Stepwise mutation of a nanobody against a Coriobacteriia NifU domain protein

The target was the NIF system FeS cluster assembly NifU N-terminal domain-containing protein from Coriobacteriia.

Target sequence: MRIDDEAILSRAERPARKGFAGGFDAAARGDNPFCGDQLEVRVAVLPGADGAPVIERAAFDGYACTLCAACADALLEHAEGMRVRDAAELSLDDVLALWGGLEVGRTRRGCVELPLVVLKRALVLLQ

Starting nanobody (VHH), numbered sequentially rather than by an antibody scheme: EVQLVESGGGLVQAGGSLRLSCVASGITIGNYAMAWYRQPPGNERDWVATIMRHSTNYADSVKGRFTVSRDNAKNTLYLQMNSLEPEDTATYYCWDLRNKIWGQGTLVTVSS

A model of the two together, with the target as the first chain:
Amino acid sequence: MRIDDEAILSRAERPARKGFAGGFDAAARGDNPFCGDQLEVRVAVLPGADGAPVIERAAFDGYACTLCAACADALLEHAEGMRVRDAAELSLDDVLALWGGLEVGRTRRGCVELPLVVLKRALVLLQ
Amino acid sequence: EVQLVESGGGLVQAGGSLRLSCVASGITIGNYAMAWYRQPPGNERDWVATIMRHSTNYADSVKGRFTVSRDNAKNTLYLQMNSLEPEDTATYYCWDLRNKIWGQGTLVTVSS
């Protein structure tokens, strides 16, 4: 899948998880100075069946390019319902697999990575 | 033991339709990310679609013709394939993105 694909553009236009509403249990910020993206991720958790924390709700906000916003939205949708420990182990390949193996050039790789890095920072605060 | 088993493949004429099923055992598929891939004869495995909790992404080649759905009561993922073309001929696999488990595949042959 290419970075200008309709699936990427459509999600970036109406990201379901952009904006903060309600309470959250952890937050983290990050930026990519090469493309100017600035991202905050907030996570709310509940205890799972075994007492280990599970991501109940995740949201992001900031100044993000099309690719970063789409990847943030899809990543956070994927992370909801995961145990915090499992989400903390997500890789860039896992993010790319949500799109069928998204092809990104070196200059755009940071746009895909930033949401994952920021999510993981927030999850550290919960462990 | 976690297993994914695809079914519903077969021979169909161009313009026809098929519905594939992927039944999960050993896990509950729930609302977690699941995908369909296909491997045309003599080629590498190609992504078809990914379904997530609230959204579905499709490869351009199938968009508008294929629809992914699931029935959590039956622990089953579906691929509805309409307006089939000979280039849709492939073995179709389901994949669980969280557990990283492939199904065994079901062959679809589309004749001209």

All structures and binding outcomes below are in silico predictions, based on a model's assessment of the interface rather than on measurement.

Step 1. The binder received S55->T in CDR2 and L97->Q in CDR3. S55 had hydrogen-bonded to target R11 and E77, while L97 had rested against target A97 and L98. For this binder, the pair was predicted to hinder binding. The variant could not be placed on the target with confidence, and the starting design remained the incumbent. Glutamine may have suited the nonpolar patch poorly, or threonine's extra methyl group may have crowded a polar site, but the two effects could not be separated.

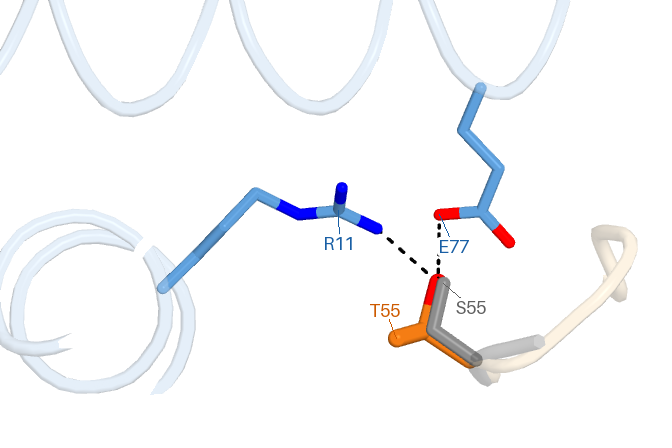
Binder S55->T near target R11 and E77, with the old side chain in gray, the new one in orange and target residues in blue. The close-ups each come from a single predicted structure, whose polar contacts are dashed; a bond that most other predictions lack is treated as absent in the text.

Step 2. Binder S55, the hydrogen-bonding partner of target R11 and E77, was mutated alone, S55->D. This CDR2 mutation greatly strengthened predicted binding to the target, and the variant became the incumbent. D55 formed a salt bridge with R11, although it also lay near the like-charged E77. Binder R53 gained a salt bridge to target E80 and approached the like-charged target R17. Binder H54 lost its backbone hydrogen bond to E77, and binder N57 lost its contacts with target L98 and W99. The new charge pairs probably outweighed both these losses and the repulsions.

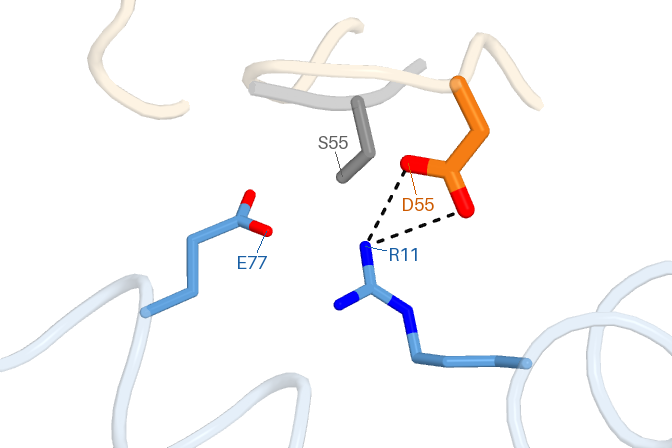
Binder S55->D beside target R11 and E77.

Step 3. T50->I in CDR2 was combined with K100->H in CDR3. Binder T50 had only grazed target A97, L98 and G100, whereas binder K100 had formed a salt bridge with target D94. Under these mutations, predicted affinity for the target went down sharply. No reliable complex emerged, and both were discarded. Histidine is shorter than lysine and mostly uncharged at neutral pH, so it may have broken the salt bridge, while isoleucine added bulk and removed a hydroxyl. This step did not show which mattered.

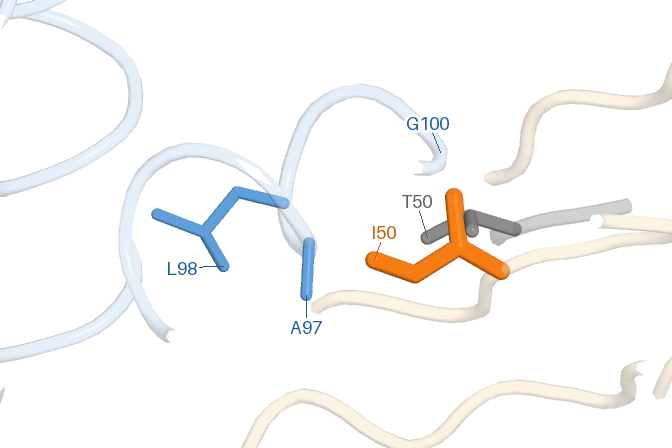
Binder T50->I beside target A97, L98 and G100.

Step 4. The next mutations were T28->D in CDR1 and L97->F in CDR3. Binder T28 had no consistent contact with the target, and binder L97 lay against target A97 and L98. For this binder, the combination helped predicted binding, and both mutations entered the incumbent. D28 likewise made no lasting contact, while F97 covered the same patch as the leucine. Binder T50 and R98 gained hydrogen bonds to the backbones of target L98 and G81, respectively, and binder Y32 lost its packing against G81. The larger ring may have seated the loops better, though the pairing left the credit unassigned.

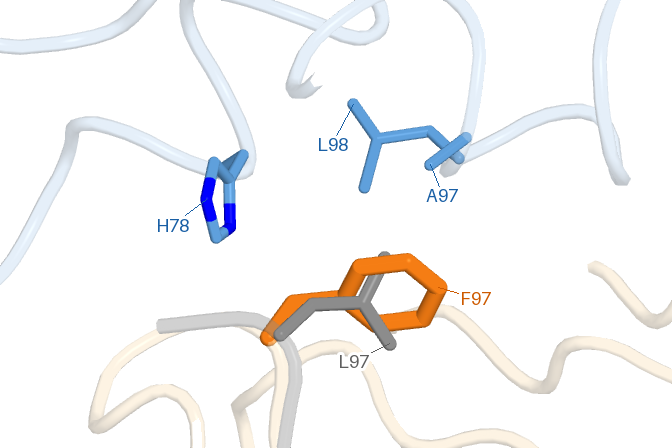
Binder L97->F with target H78, A97 and L98.

Step 5. M52->L altered a binder residue that had packed against target A74 and E77, on one of the target's helices. This CDR2 mutation greatly weakened predicted binding to the target. The variant had no well-defined binding position, and M52 was kept. Both side chains are hydrophobic and similar in size, so shape was the likely difference. Methionine's flexible, unbranched chain can probably follow a surface that branched leucine cannot.

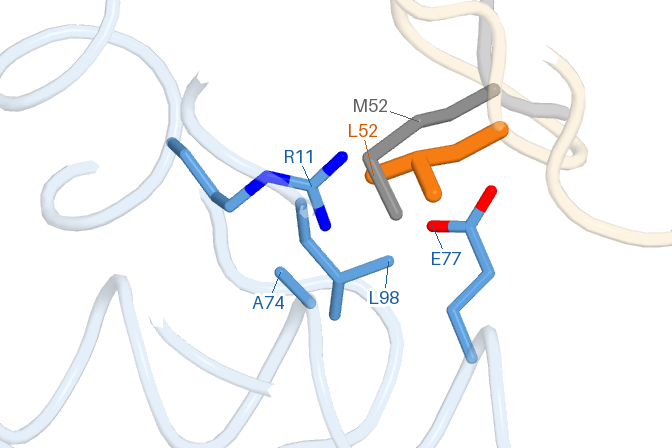
Binder M52->L among target R11, A74, E77 and L98.

Step 6. F97->N replaced the binder ring that lay on target A97 and L98. Under this mutation, modelled affinity for the target fell steeply. The binder's placement became uncertain, and the incumbent stood. A short, polar amide would cover less of the nonpolar patch and would probably give up water there without finding a hydrogen-bonding partner.

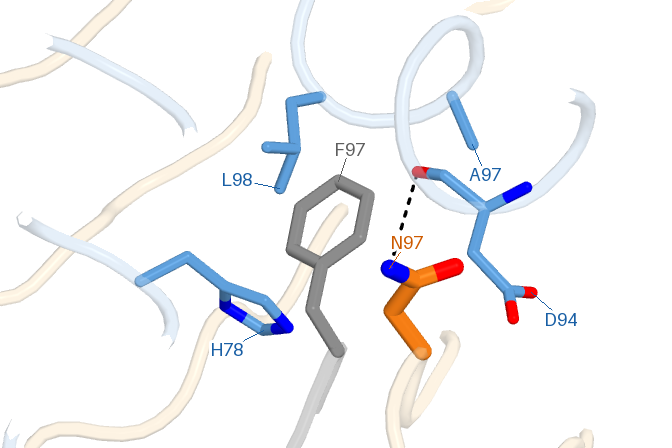
Binder F97->N with target H78, D94, A97 and L98.

Step 7. F97->G removed the same binder side chain from target A97 and L98 altogether. For this binder, the mutation was predicted to hinder binding severely. No dependable arrangement of the two proteins was found, and F97 was retained. Glycine introduced no polar side chain, which suggested that losing the hydrophobic packing was damaging in itself. Added flexibility in CDR3 may also have contributed.

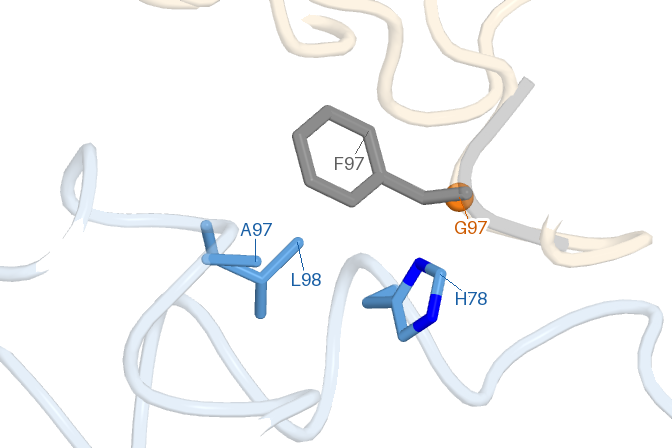
Binder F97->G with target H78, A97 and L98.

Step 8. Y32->R in CDR1 was paired with M52->N in CDR2. Binder Y32 had made only marginal contact with target E80 and G81, and binder M52 had packed against target A74 and E77. These mutations in the binder greatly weakened computed binding to the target. The complex could not be modelled with confidence, and neither was kept. Given step 5, losing the methionine was a plausible cause, so any effect of an arginine near E80 remained unknown.

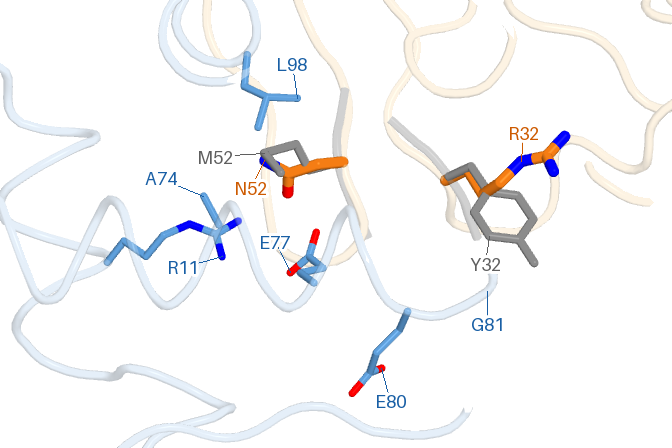
Binder M52->N and Y32->R, laid onto the earlier design's pose, with target R11, A74, E77, E80, G81 and L98.

Step 9. F97->L returned the binder residue on target A97 and L98 to its starting identity, leaving D28 in place. Under this reversion, predicted affinity went down, and the incumbent was unchanged. L97 still touched both residues, but the hydrogen bonds from binder T50 and R98 to the target backbone disappeared, as did a salt bridge between binder K63 and target D5. This comparison isolated the phenylalanine and supported it as a source of the gain in step 4. Leucine apparently supplied enough nonpolar surface to hold the complex together, while the ring also favored neighboring polar contacts.

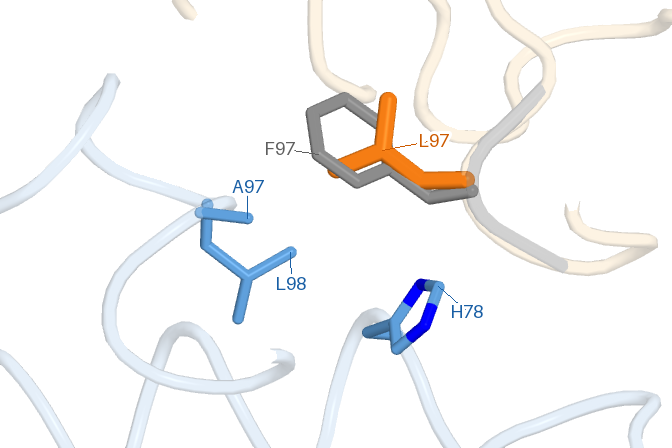
Binder F97->L with target H78, A97 and L98.

Step 10. K100->H was tested alone, at the binder position that formed a salt bridge with target D94. For this binder, the mutation strongly hindered predicted binding. The variant lacked a trustworthy docked structure and was dropped. A long, positively charged side chain appeared necessary to pair with D94. This mutation could have accounted for the outcome of step 3, which left the effect of T50->I unresolved.

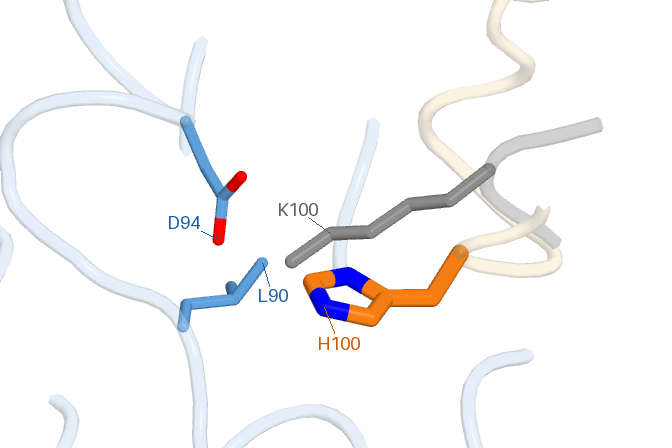
Binder K100->H near target L90 and D94.

Step 11. R98->P changed the binder residue that hydrogen-bonded to the backbone of target G81, in a loop. This CDR3 mutation greatly weakened modelled binding to the target. No binding mode could be assigned with confidence, and R98 stayed. Proline cannot donate a hydrogen bond and restricts the backbone, so it may have both removed the G81 contact and displaced the adjacent binder F97.

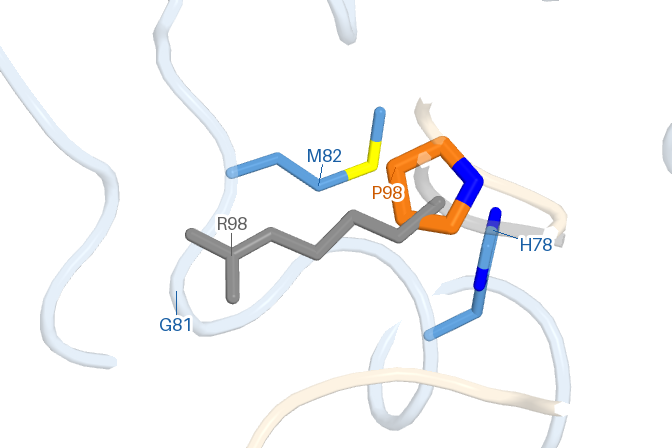
Binder R98->P with target H78, G81 and M82.

Step 12. T50->S was made where the binder hydrogen-bonded to the backbone of target L98. Under this mutation, expected affinity for the target dropped sharply. The binder's position was again unresolved, and the threonine was kept. Serine retains a hydroxyl, so the hydrogen bond alone did not explain the result. Threonine's methyl group may have oriented that hydroxyl or filled a small space at the interface.

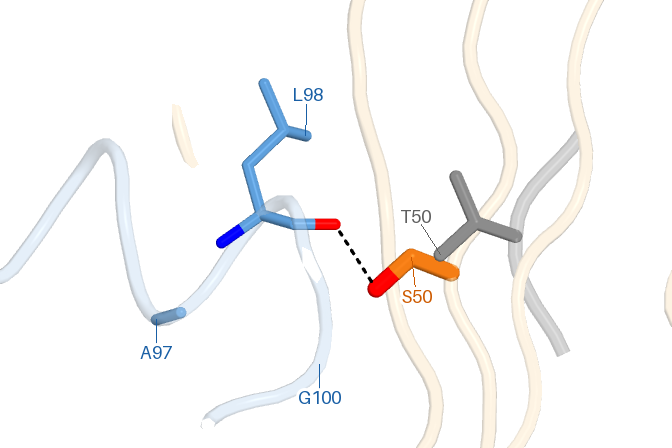
Binder T50->S beside target A97, L98 and G100.

Step 13. M52->I and R53->E changed adjacent residues in CDR2. Binder M52 had lain against target A74 and E77. Binder R53 had contacted target E77 through packing and a backbone hydrogen bond, and had formed a salt bridge with target E80 while sitting near target R17. For this binder, the pair was predicted to hinder binding severely. No credible complex was obtained, and both mutations were rejected. Isoleucine is branched, like the leucine of step 5, and glutamate would face the acidic E77 and E80, even if it suited R17. Either change could have been responsible.

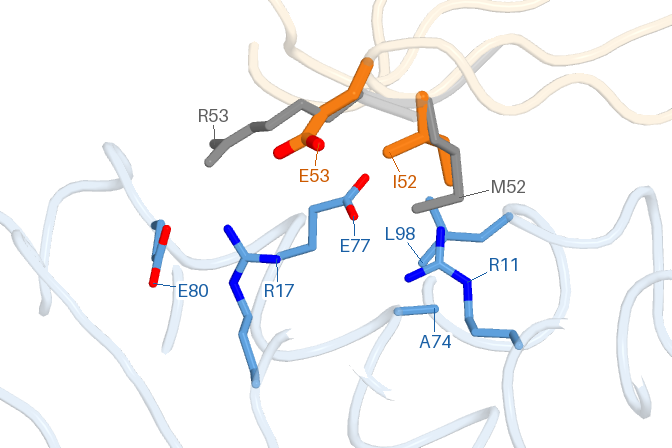
Binder M52->I and R53->E, laid onto the earlier design's pose, with target R11, R17, A74, E77, E80 and L98.

Step 14. H54->N in CDR2 accompanied F97->L in CDR3. Binder H54 had only brushed target E77, and binder F97 had covered target A97 and L98. These mutations weakened predicted binding to the target, and the incumbent was retained. N54 made no persistent contact, while L97 stayed on its patch. Binder T50 lost its hydrogen bond to target L98 and binder R53 its salt bridge to target E80, although a like-charge approach between binder D60 and target D5 also disappeared. The outcome resembled that of F97->L alone, so there was no clear sign of an effect from the asparagine.

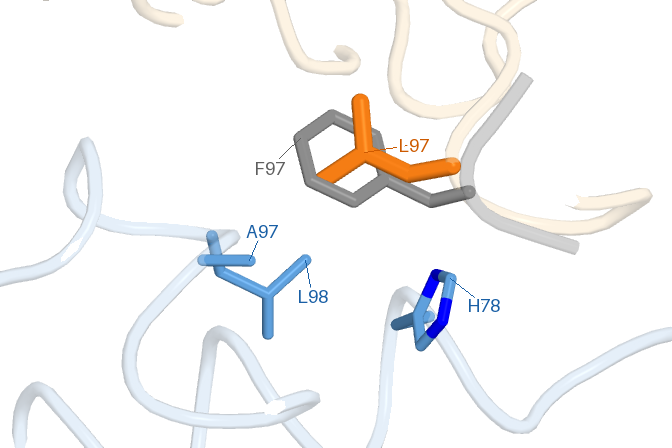
Binder F97->L, one of this step's two mutations, with target H78, A97 and L98.

Step 15. R98->Q was made at the binder residue that hydrogen-bonded to the backbone of target G81. Under this mutation, computed affinity went down, and the arginine was kept. Q98 packed against target M82 and did not reproduce the hydrogen bond. Arginine's reach and charge probably suited the G81 backbone better. The penalty was smaller than with proline, consistent with glutamine preserving the shape of the loop.

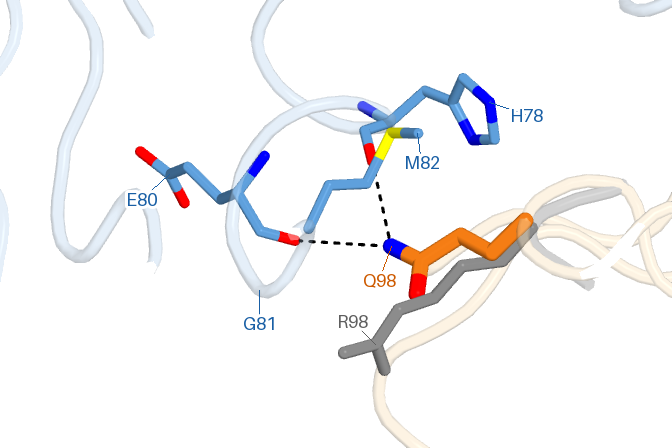
Binder R98->Q with target H78, E80, G81 and M82.

Step 16. M52->Y and R53->Y put aromatic rings at both CDR2 positions. Binder M52 had packed against target A74 and E77, and binder R53 had engaged target E77 and E80, close to R17. For this binder, the two tyrosines were predicted to hinder binding greatly. The variant could not be docked reliably and was set aside. A rigid ring may have been too bulky for the methionine's site, and tyrosine could not replace the salt bridge to E80. Their separate effects were not determined.

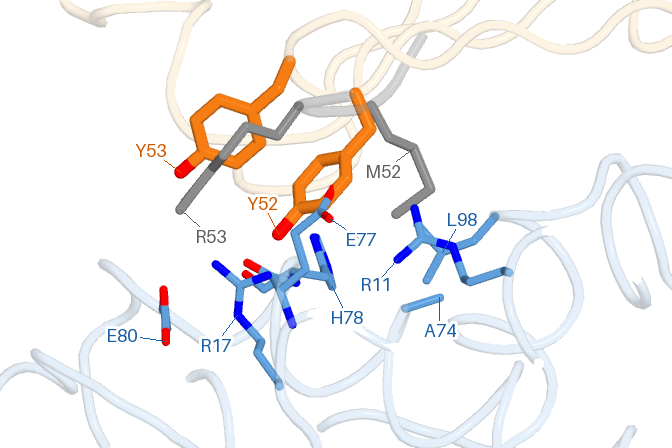
Binder M52->Y and R53->Y, laid onto the earlier design's pose, with target R11, R17, A74, E77, H78, E80 and L98.

Step 17. N57->I changed a binder residue that, in the incumbent, packed against target M1. This CDR2 mutation strengthened predicted binding to the target, and the variant became the incumbent. I57 kept the M1 contact and also reached target A7 and W99. These residues form a largely nonpolar surface that probably suited isoleucine better than an amide. The asparagine's hydrogen bond to the backbone of target L98 had already been lost in step 2, so there was likely little to give up.

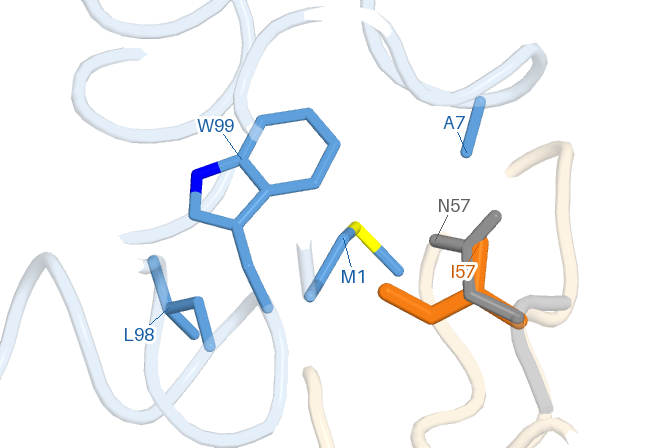
Binder N57->I with target M1, A7, L98 and W99.

The best design overall was that of step 17, carrying T28->D, S55->D, N57->I and L97->F. Its interface was modelled with confidence, and its predicted binding was far better than that of the starting design.

Final sequence: EVQLVESGGGLVQAGGSLRLSCVASGIDIGNYAMAWYRQPPGNERDWVATIMRHDTIYADSVKGRFTVSRDNAKNTLYLQMNSLEPEDTATYYCWDFRNKIWGQGTLVTVSS

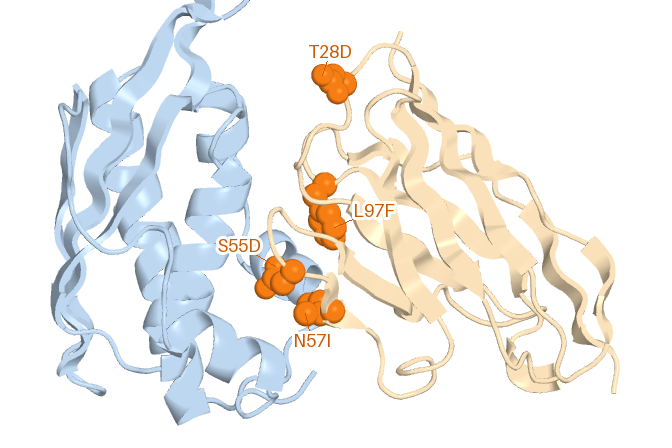
The whole final complex, with the target in pale blue, the binder in pale orange and the side chains that differ from the start as orange spheres.

The predictions favored a binder that covered the target's nonpolar surface and paired with the charges around it. Target A97 and L98 were best served by an aromatic ring at binder position 97, with leucine inferior and asparagine or glycine far worse. Target M1, A7 and W99 favored a hydrophobic isoleucine at binder position 57. Binder W47, never varied, also packed against M1 and W99. Binder position 52 favored methionine, which lay on target A74 and E77 for much of the run and against target R11 in the final model.

Among the polar contacts, the predictions favored aspartate at binder position 55 opposite target R11, which gave the only large gain, and lysine at 100 opposite target D94. They also favored threonine at 50 and arginine at 98 for hydrogen bonds to the backbones of target L98 and G81. Binder R53 and K63 paired with target E80 and D5, but neither was tested alone, and D28 had no demonstrated role. The changes to avoid were small or polar residues on the A97 and L98 patch, proline at binder position 98, and even the mild-looking binder mutations M52->L, T50->S and K100->H, each of which was predicted to cost much of the binding.